Scientist: A tyrosine on one of the target's strands touches both antibody chains in the starting model. The target is a cupin type-2 domain-containing protein from an Acidobacteriota bacterium: MSAARLERWDPKDGPPTEKRMMGLMEAEGYEVAVYAYREGTAFPPHEHSQAKCDGVLEGVLRITVGSESWDLGAGDRLYLPAGARHSAQVVGAKTVVSLDGTRW

The starting binder is this antibody Fv: VH: EVQLVQSGAEVKKPGESLKISCKGSGYDFTDYYIGWVRQMPGKGLEWMGIIRPKKSRTRYSPSFQGQVTISADKSISTAYLQWSSLKASDTAMYYCARMTYSHEAFDFWGQGTLVTVSS VL: DIQMTQSPSSLSASVGDRVTITCRASQSILIALNWYQQKPGKAPKLLIYAADNLQSGVPSRFSGSGSGTDFTLTISSLQPEDFATYYCQQNYNFRGTFGQGTKVEVK

Computed backbone of the complex, before any changes:
Amino acid sequence: MSAARLERWDPKDGPPTEKRMMGLMEAEGYEVAVYAYREGTAFPPHEHSQAKCDGVLEGVLRITVGSESWDLGAGDRLYLPAGARHSAQVVGAKTVVSLDGTRW
Amino acid sequence: EVQLVQSGAEVKKPGESLKISCKGSGYDFTDYYIGWVRQMPGKGLEWMGIIRPKKSRTRYSPSFQGQVTISADKSISTAYLQWSSLKASDTAMYYCARMTYSHEAFDFWGQGTLVTVSS
Amino acid sequence: DIQMTQSPSSLSASVGDRVTITCRASQSILIALNWYQQKPGKAPKLLIYAADNLQSGVPSRFSGSGSGTDFTLTISSLQPEDFATYYCQQNYNFRGTFGQGTKVEVK
Repeated sequence: MSAARLERWDPKDGPPTEKRMMGLMEAEGYEVAVYAYREGTAFPPHEHSQAKCDGVLEGVLRITVGSESWDLGAGDRLYLPAGARHSAQVVGAKTVVSLDGTRW
Repeated sequence: EVQLVQSGAEVKKPGESLKISCKGSGYDFTDYYIGWVRQMPGKGLEWMGIIRPKKSRTRYSPSFQGQVTISADKSISTAYLQWSSLKASDTAMYYCARMTYSHEAFDFWGQGTLVTVSS
Repeated sequence: DIQMTQSPSSLSASVGDRVTITCRASQSILIALNWYQQKPGKAPKLLIYAADNLQSGVPSRFSGSGSGTDFTLTISSLQPEDFATYYCQQNYNFRGTFGQGTKVEVK
């Protein structure tokens, strides 16, 4: 059973803009970096020593933890505890804009 | 035109304090991290730390944590690197650089400040 | 702390040569790898960001590749102005580390 936790964007908060998503993630204690991953980008299994929040602003990013996978679209965040081994890949032709949160 | 202009070279003695500066222009200074990079004579580049002036948020390399202070004054678009008590081993060239919003690359660099610490 | 190891530490080359420099991270940094050029007495200059993106104004003879832990900078046909020291740098999640550098010298 993975400890990963998916949160979808609440429509009552308005559209999932960069400002709103970054503000939400920062209010939850994450330091947020912005990355762009073009079509065909994939990351083999890896882990981080810090807790992470993988947010997606644009495109679709598939994150796999163990036997579970999630396709993250606009507004989606996947919370990964420290040490959680995972892989990722861009789904489809649209470039992914990632809001990569780290709790220090 | 993005520019980072650093304060001039310094010749100091061990135990003295020092604050060197990096003034940014040609962009919105508060929107970008500024990083500091040390280069000892004949050696490679060392990442010291960064600051986001908007919230004075800093992050240091473990090797430099507690050894230097990074700060900024956003009203004059200036970042600072500061020592309370210099050592001879602090003799080096010090660069500031702007970190890109995405992918955290140093796309614009200051000209460097040479700090010489000798008795 | 993520360690960055460059290979080789130095190399000798002639104008027109294809030059390849490698950089290895001690753990995965995804694509968070940048390449810089530094000439004596000058500040470093960004060449490549996010593993393979050419910075504006950098000649197309420079290219980058790799992801995860293994990265490569290639100069397809070395020019006289390319004799310099090259550094890789990871900066994943605001914690940067430079490689030790690779000096490219005239043969």

Colleague: That is target Y35, with each chain numbered sequentially. All structures and outcomes here are computed predictions, not measurements. Each step is compared with the baseline, the best design so far.

Scientist: Explain what VL I31P, in CDR-L1, does to binding.

Colleague: It leaves predicted binding about unchanged, so the baseline stays. Isoleucine rests against target Y37 and F43, whereas proline only grazes A36. VH contacts also shift, with R52 and R57 replacing R59 as partners of target E31, which may compensate.

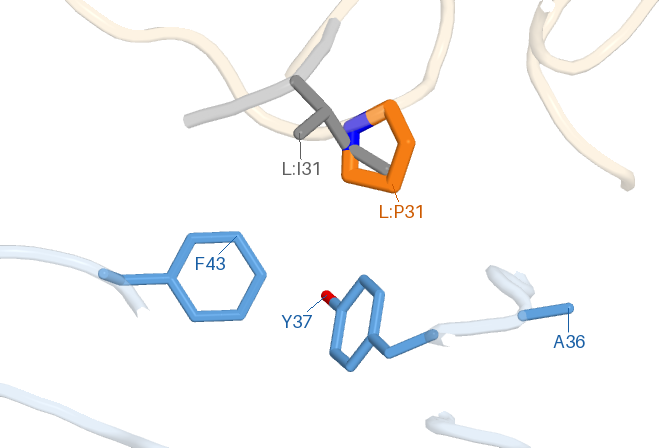
VL I31P beside target A36, Y37 and F43, with the old side chain gray, the new one orange and target residues blue. Here and below, any dashes link polar atoms that lie close in one sampled model; the text goes by what most predictions agree on, which may be fewer bonds.

Scientist: What's the likely effect of VL F94L, in CDR-L3?

Colleague: Likely a large loss in binding. Phenylalanine lies across target strand residues E31, V32 and A33. With leucine, no reliable bound arrangement emerges, so I can only infer that this surface needs the broad, flat ring.

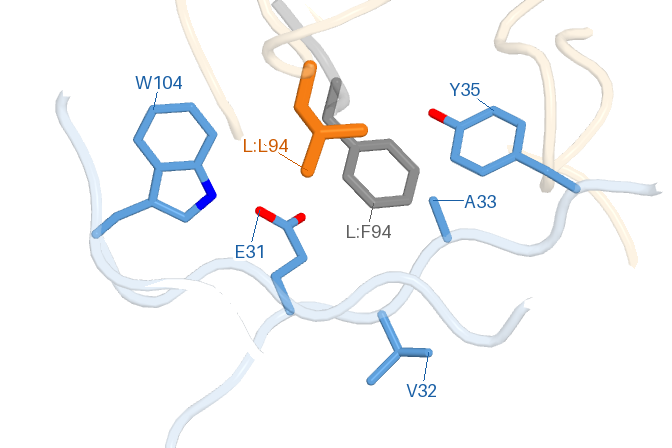
VL F94L laid onto the earlier design's pose, with target E31, V32, A33, Y35 and W104.

Scientist: How would you categorise VL D52S, in CDR-L2?

Colleague: Strongly affinity-reducing, by prediction. Aspartate forms a salt bridge with R38 in a target loop, and the serine variant cannot be placed with confidence. Losing the negative charge is the probable cause.

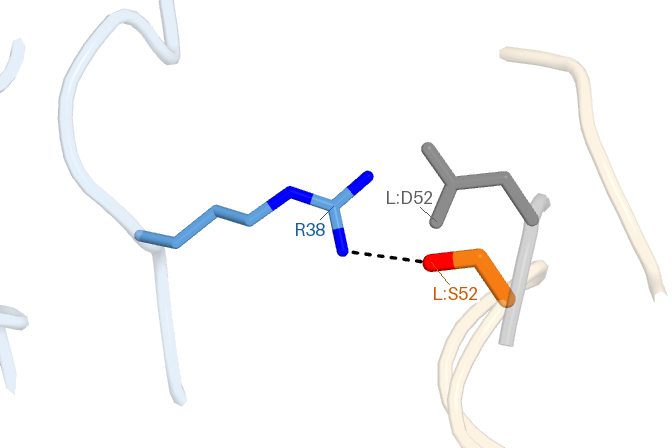
VL D52S near target R38.

Scientist: Is the VH H103Y version a better binder than the baseline?

Colleague: Yes, it's predicted to be better, and it becomes the baseline. This CDR-H3 residue keeps its backbone hydrogen bond with target V34 and its packing against Y35, but gives up A36. VH Y101 gains its own backbone bond to V34, while VL Y92 loses a hydrogen bond to target D100. Tyrosine may seat the loop better along the strand, though the contact changes are mixed.

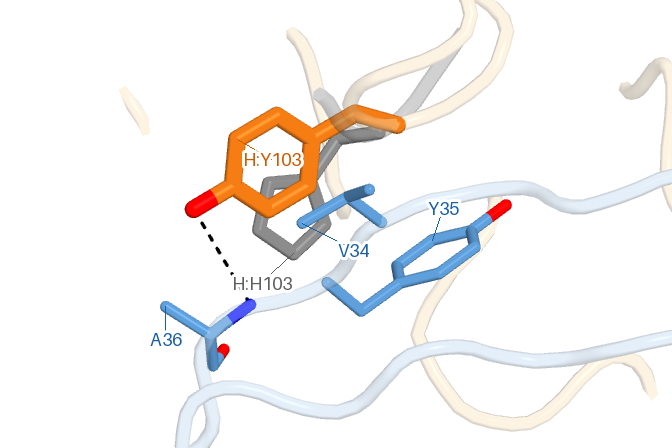
VH H103Y with target V34, Y35 and A36.

Scientist: Is VL N53E, in CDR-L2, a favourable change?

Colleague: It's neutral in the prediction and isn't kept. Asparagine only brushes target R38, while glutamate forms a salt bridge with it. VL D52 already pairs with that arginine, so another acid may add little.

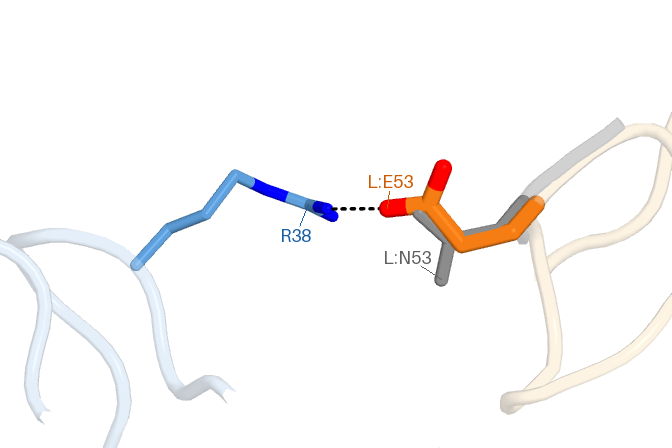
VL N53E near target R38.

Scientist: What does VL S28N, in CDR-L1, do to binding?

Colleague: It impairs predicted binding, so serine stays. Serine sits against target loop residue H46, whereas asparagine finds no lasting contact. The smaller side chain may simply fit better there.

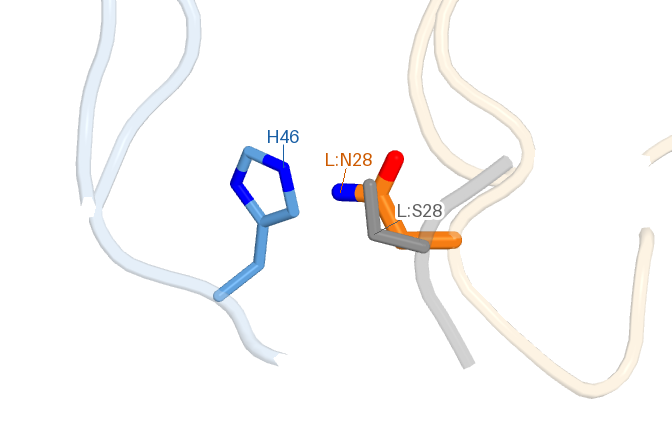
VL S28N near target H46.

Scientist: What should we expect from VH S102Y, in CDR-H3?

Colleague: Likely a gain in binding, and it carries forward. In the baseline, serine hardly reaches target V34. Tyrosine packs against V34 and the helix residue E18, and hydrogen-bonds to E18. A long ring with a polar tip seems well suited to spanning strand and helix.

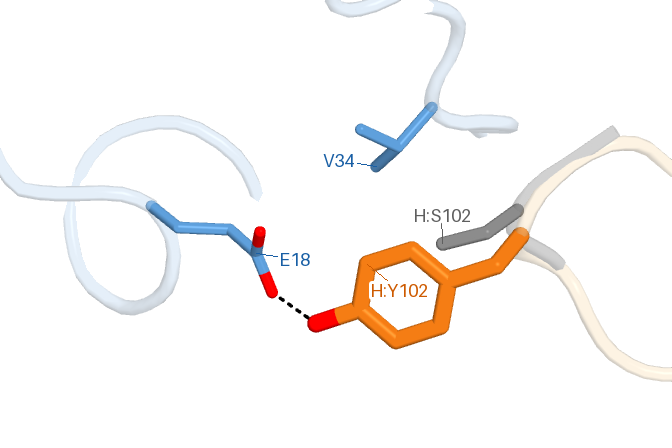
VH S102Y with target E18 and V34.

Scientist: Which category does VL Y92T, in CDR-L3, fall into?

Colleague: Affinity-reducing, with a large predicted loss. Tyrosine leans on target H48, while threonine holds no consistent contact, probably because it is too short. VH E104 also stops packing against target Y35.

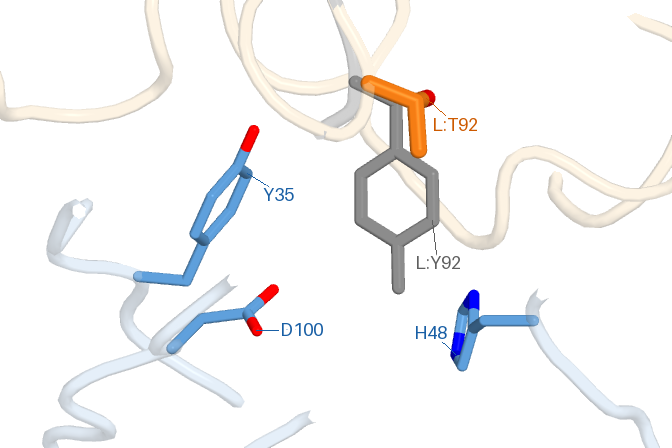
VL Y92T with target Y35, H48 and D100.

Scientist: Does the VL D52I version bind better than the baseline?

Colleague: No, it's predicted to be a far poorer binder. The salt bridge to target R38 dwindles to a glancing touch. Both polar serine and hydrophobic isoleucine fare badly here, which points to the charge as what matters.

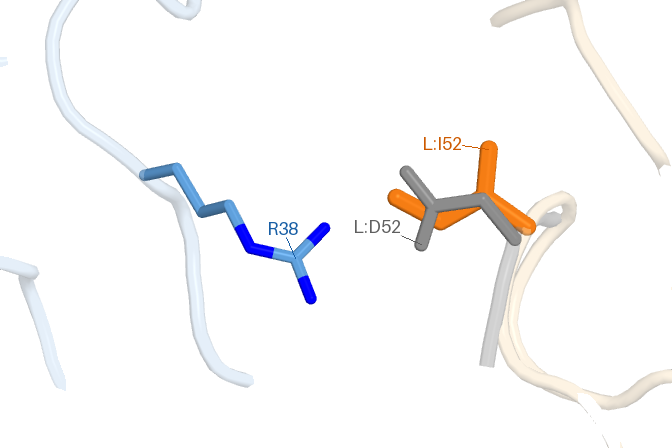
VL D52I near target R38.

Scientist: Would VH E104N, in CDR-H3, be favourable?

Colleague: Yes, it's predicted to be favourable, and it joins the baseline. Glutamate packs against target A33 and Y35 and hydrogen-bonds to Y35, while asparagine only skims them. VL N93 also leaves target K52 and T102 for target W104. The contacts don't explain the gain, though it may help to avoid burying a charge against this uncharged patch.

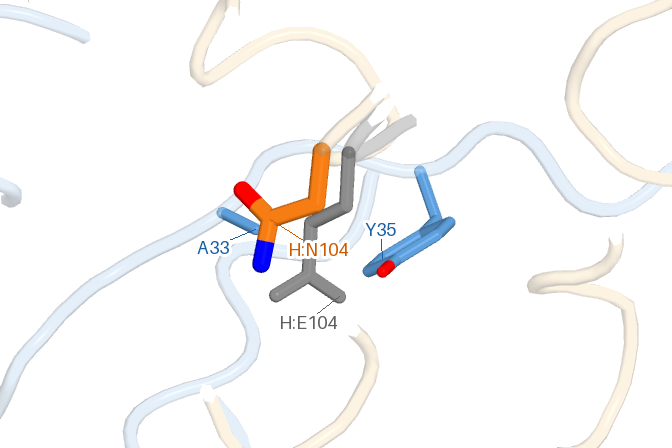
VH E104N with target A33 and Y35.

Scientist: Explain how VH Y103W affects binding.

Colleague: It sharply impairs predicted binding, so tyrosine stays. Tryptophan packs against target Y35 and A36 but loses the backbone hydrogen bond with V34. VH Y33 and R57 also let go of target E31, and VH R59 of target W104. Despite some new contacts elsewhere, the bulkier ring seems to push the loop out of alignment with the strand.

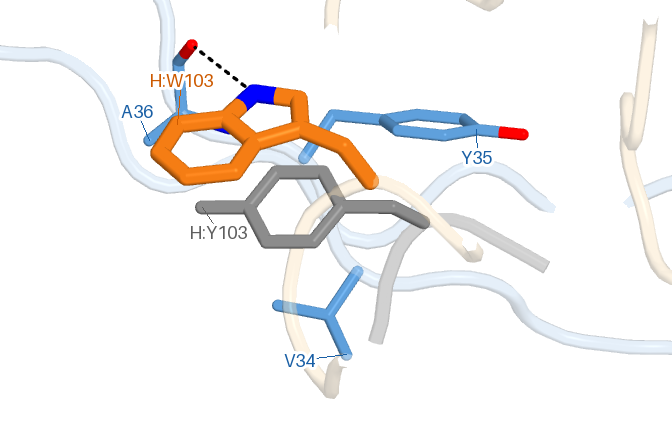
VH Y103W with target V34, Y35 and A36.

Scientist: What's the likely effect of VL N53G?

Colleague: Likely no real change, and the baseline stands. Removing the side chain ends a marginal contact with target R38, which apparently contributes little.

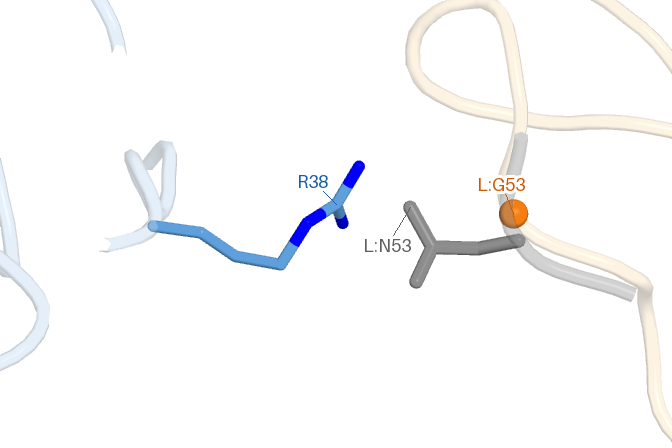
VL N53G near target R38.

Scientist: How would you classify VL A32G, in CDR-L1?

Colleague: Affinity-enhancing in the model, so it is kept. Alanine presses against target Y35, and glycine scarcely meets it. Meanwhile VL Y92 gains packing with Y35 and a hydrogen bond to target K52, and VL Q27 hydrogen-bonds to target S49. Removing the methyl may let the neighbouring loops settle closer. The Y92 contacts alone are no guarantee, since they also appear with VH Y103W.

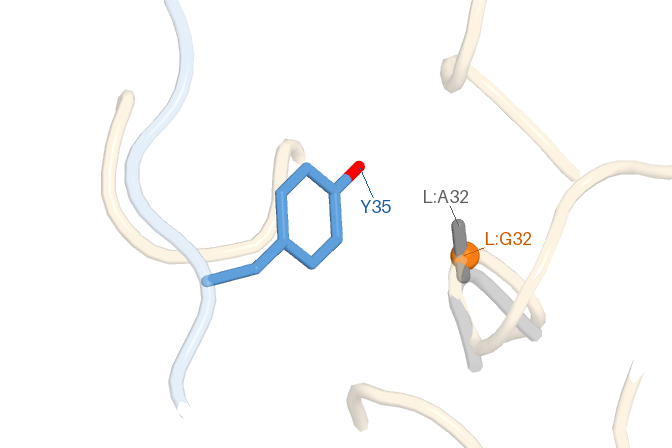
VL A32G beside target Y35.

Scientist: Is the VL N53S version a better binder?

Colleague: No, they're predicted to be on par, so asparagine stays. Serine loses the faint touch on target R38. With glutamate, glycine and serine all neutral, this position looks tolerant.

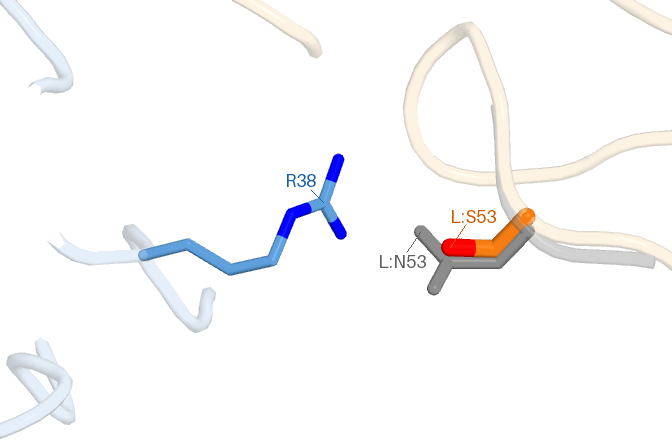
VL N53S near target R38.

Scientist: Is VL Q27L, in CDR-L1, a favourable replacement?

Colleague: The prediction is neutral, and it isn't kept. Leucine cannot make glutamine's hydrogen bond to target S49 and only grazes it. That bond therefore seems dispensable, perhaps because water competes for it.

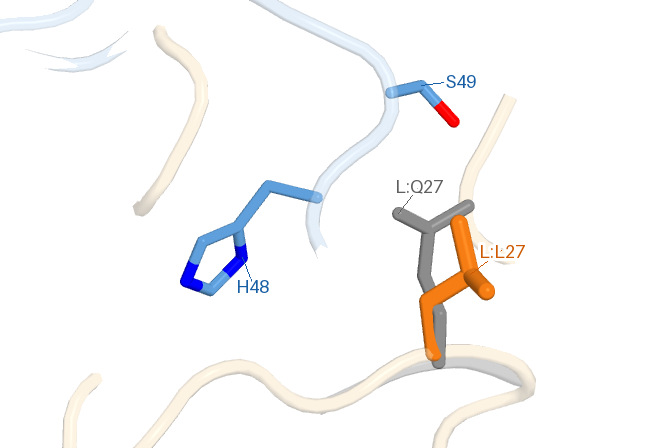
VL Q27L with target H48 and S49.

Scientist: Which design is best overall?

Colleague: The one carrying VH S102Y, H103Y and E104N with VL A32G. It has a confidently modelled interface and is predicted to bind far better than the start: VH: EVQLVQSGAEVKKPGESLKISCKGSGYDFTDYYIGWVRQMPGKGLEWMGIIRPKKSRTRYSPSFQGQVTISADKSISTAYLQWSSLKASDTAMYYCARMTYYYNAFDFWGQGTLVTVSS VL: DIQMTQSPSSLSASVGDRVTITCRASQSILIGLNWYQQKPGKAPKLLIYAADNLQSGVPSRFSGSGSGTDFTLTISSLQPEDFATYYCQQNYNFRGTFGQGTKVEVK

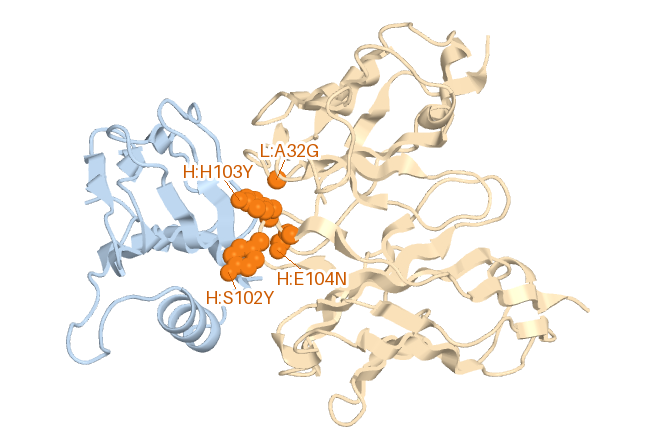
The whole final complex, with the target pale blue, the binder pale orange and side chains that differ from the start as orange spheres.

Scientist: So what does this target want from a binder?

Colleague: The predictions favour a CDR-H3 that runs along the target strand, with VH Y101 and Y103 bonding backbone to backbone with V34, and VH Y102 reaching across to target E18. They favour aromatic rings at VL 92, near target Y35 and H48, and at VL 94, over target E31 and V32. They also favour an acid at VL 52 facing target R38.

Around target Y35, smaller can be better: glycine is preferred at VL 32 and uncharged asparagine at VH 104. VL 27 and 53 tolerate the replacements tried, as does VL 31 in the starting design. The changes to avoid are removing the charge at VL 52, swapping the VL 92 or 94 rings for smaller side chains, enlarging VH 103 to tryptophan, and putting asparagine at VL 28.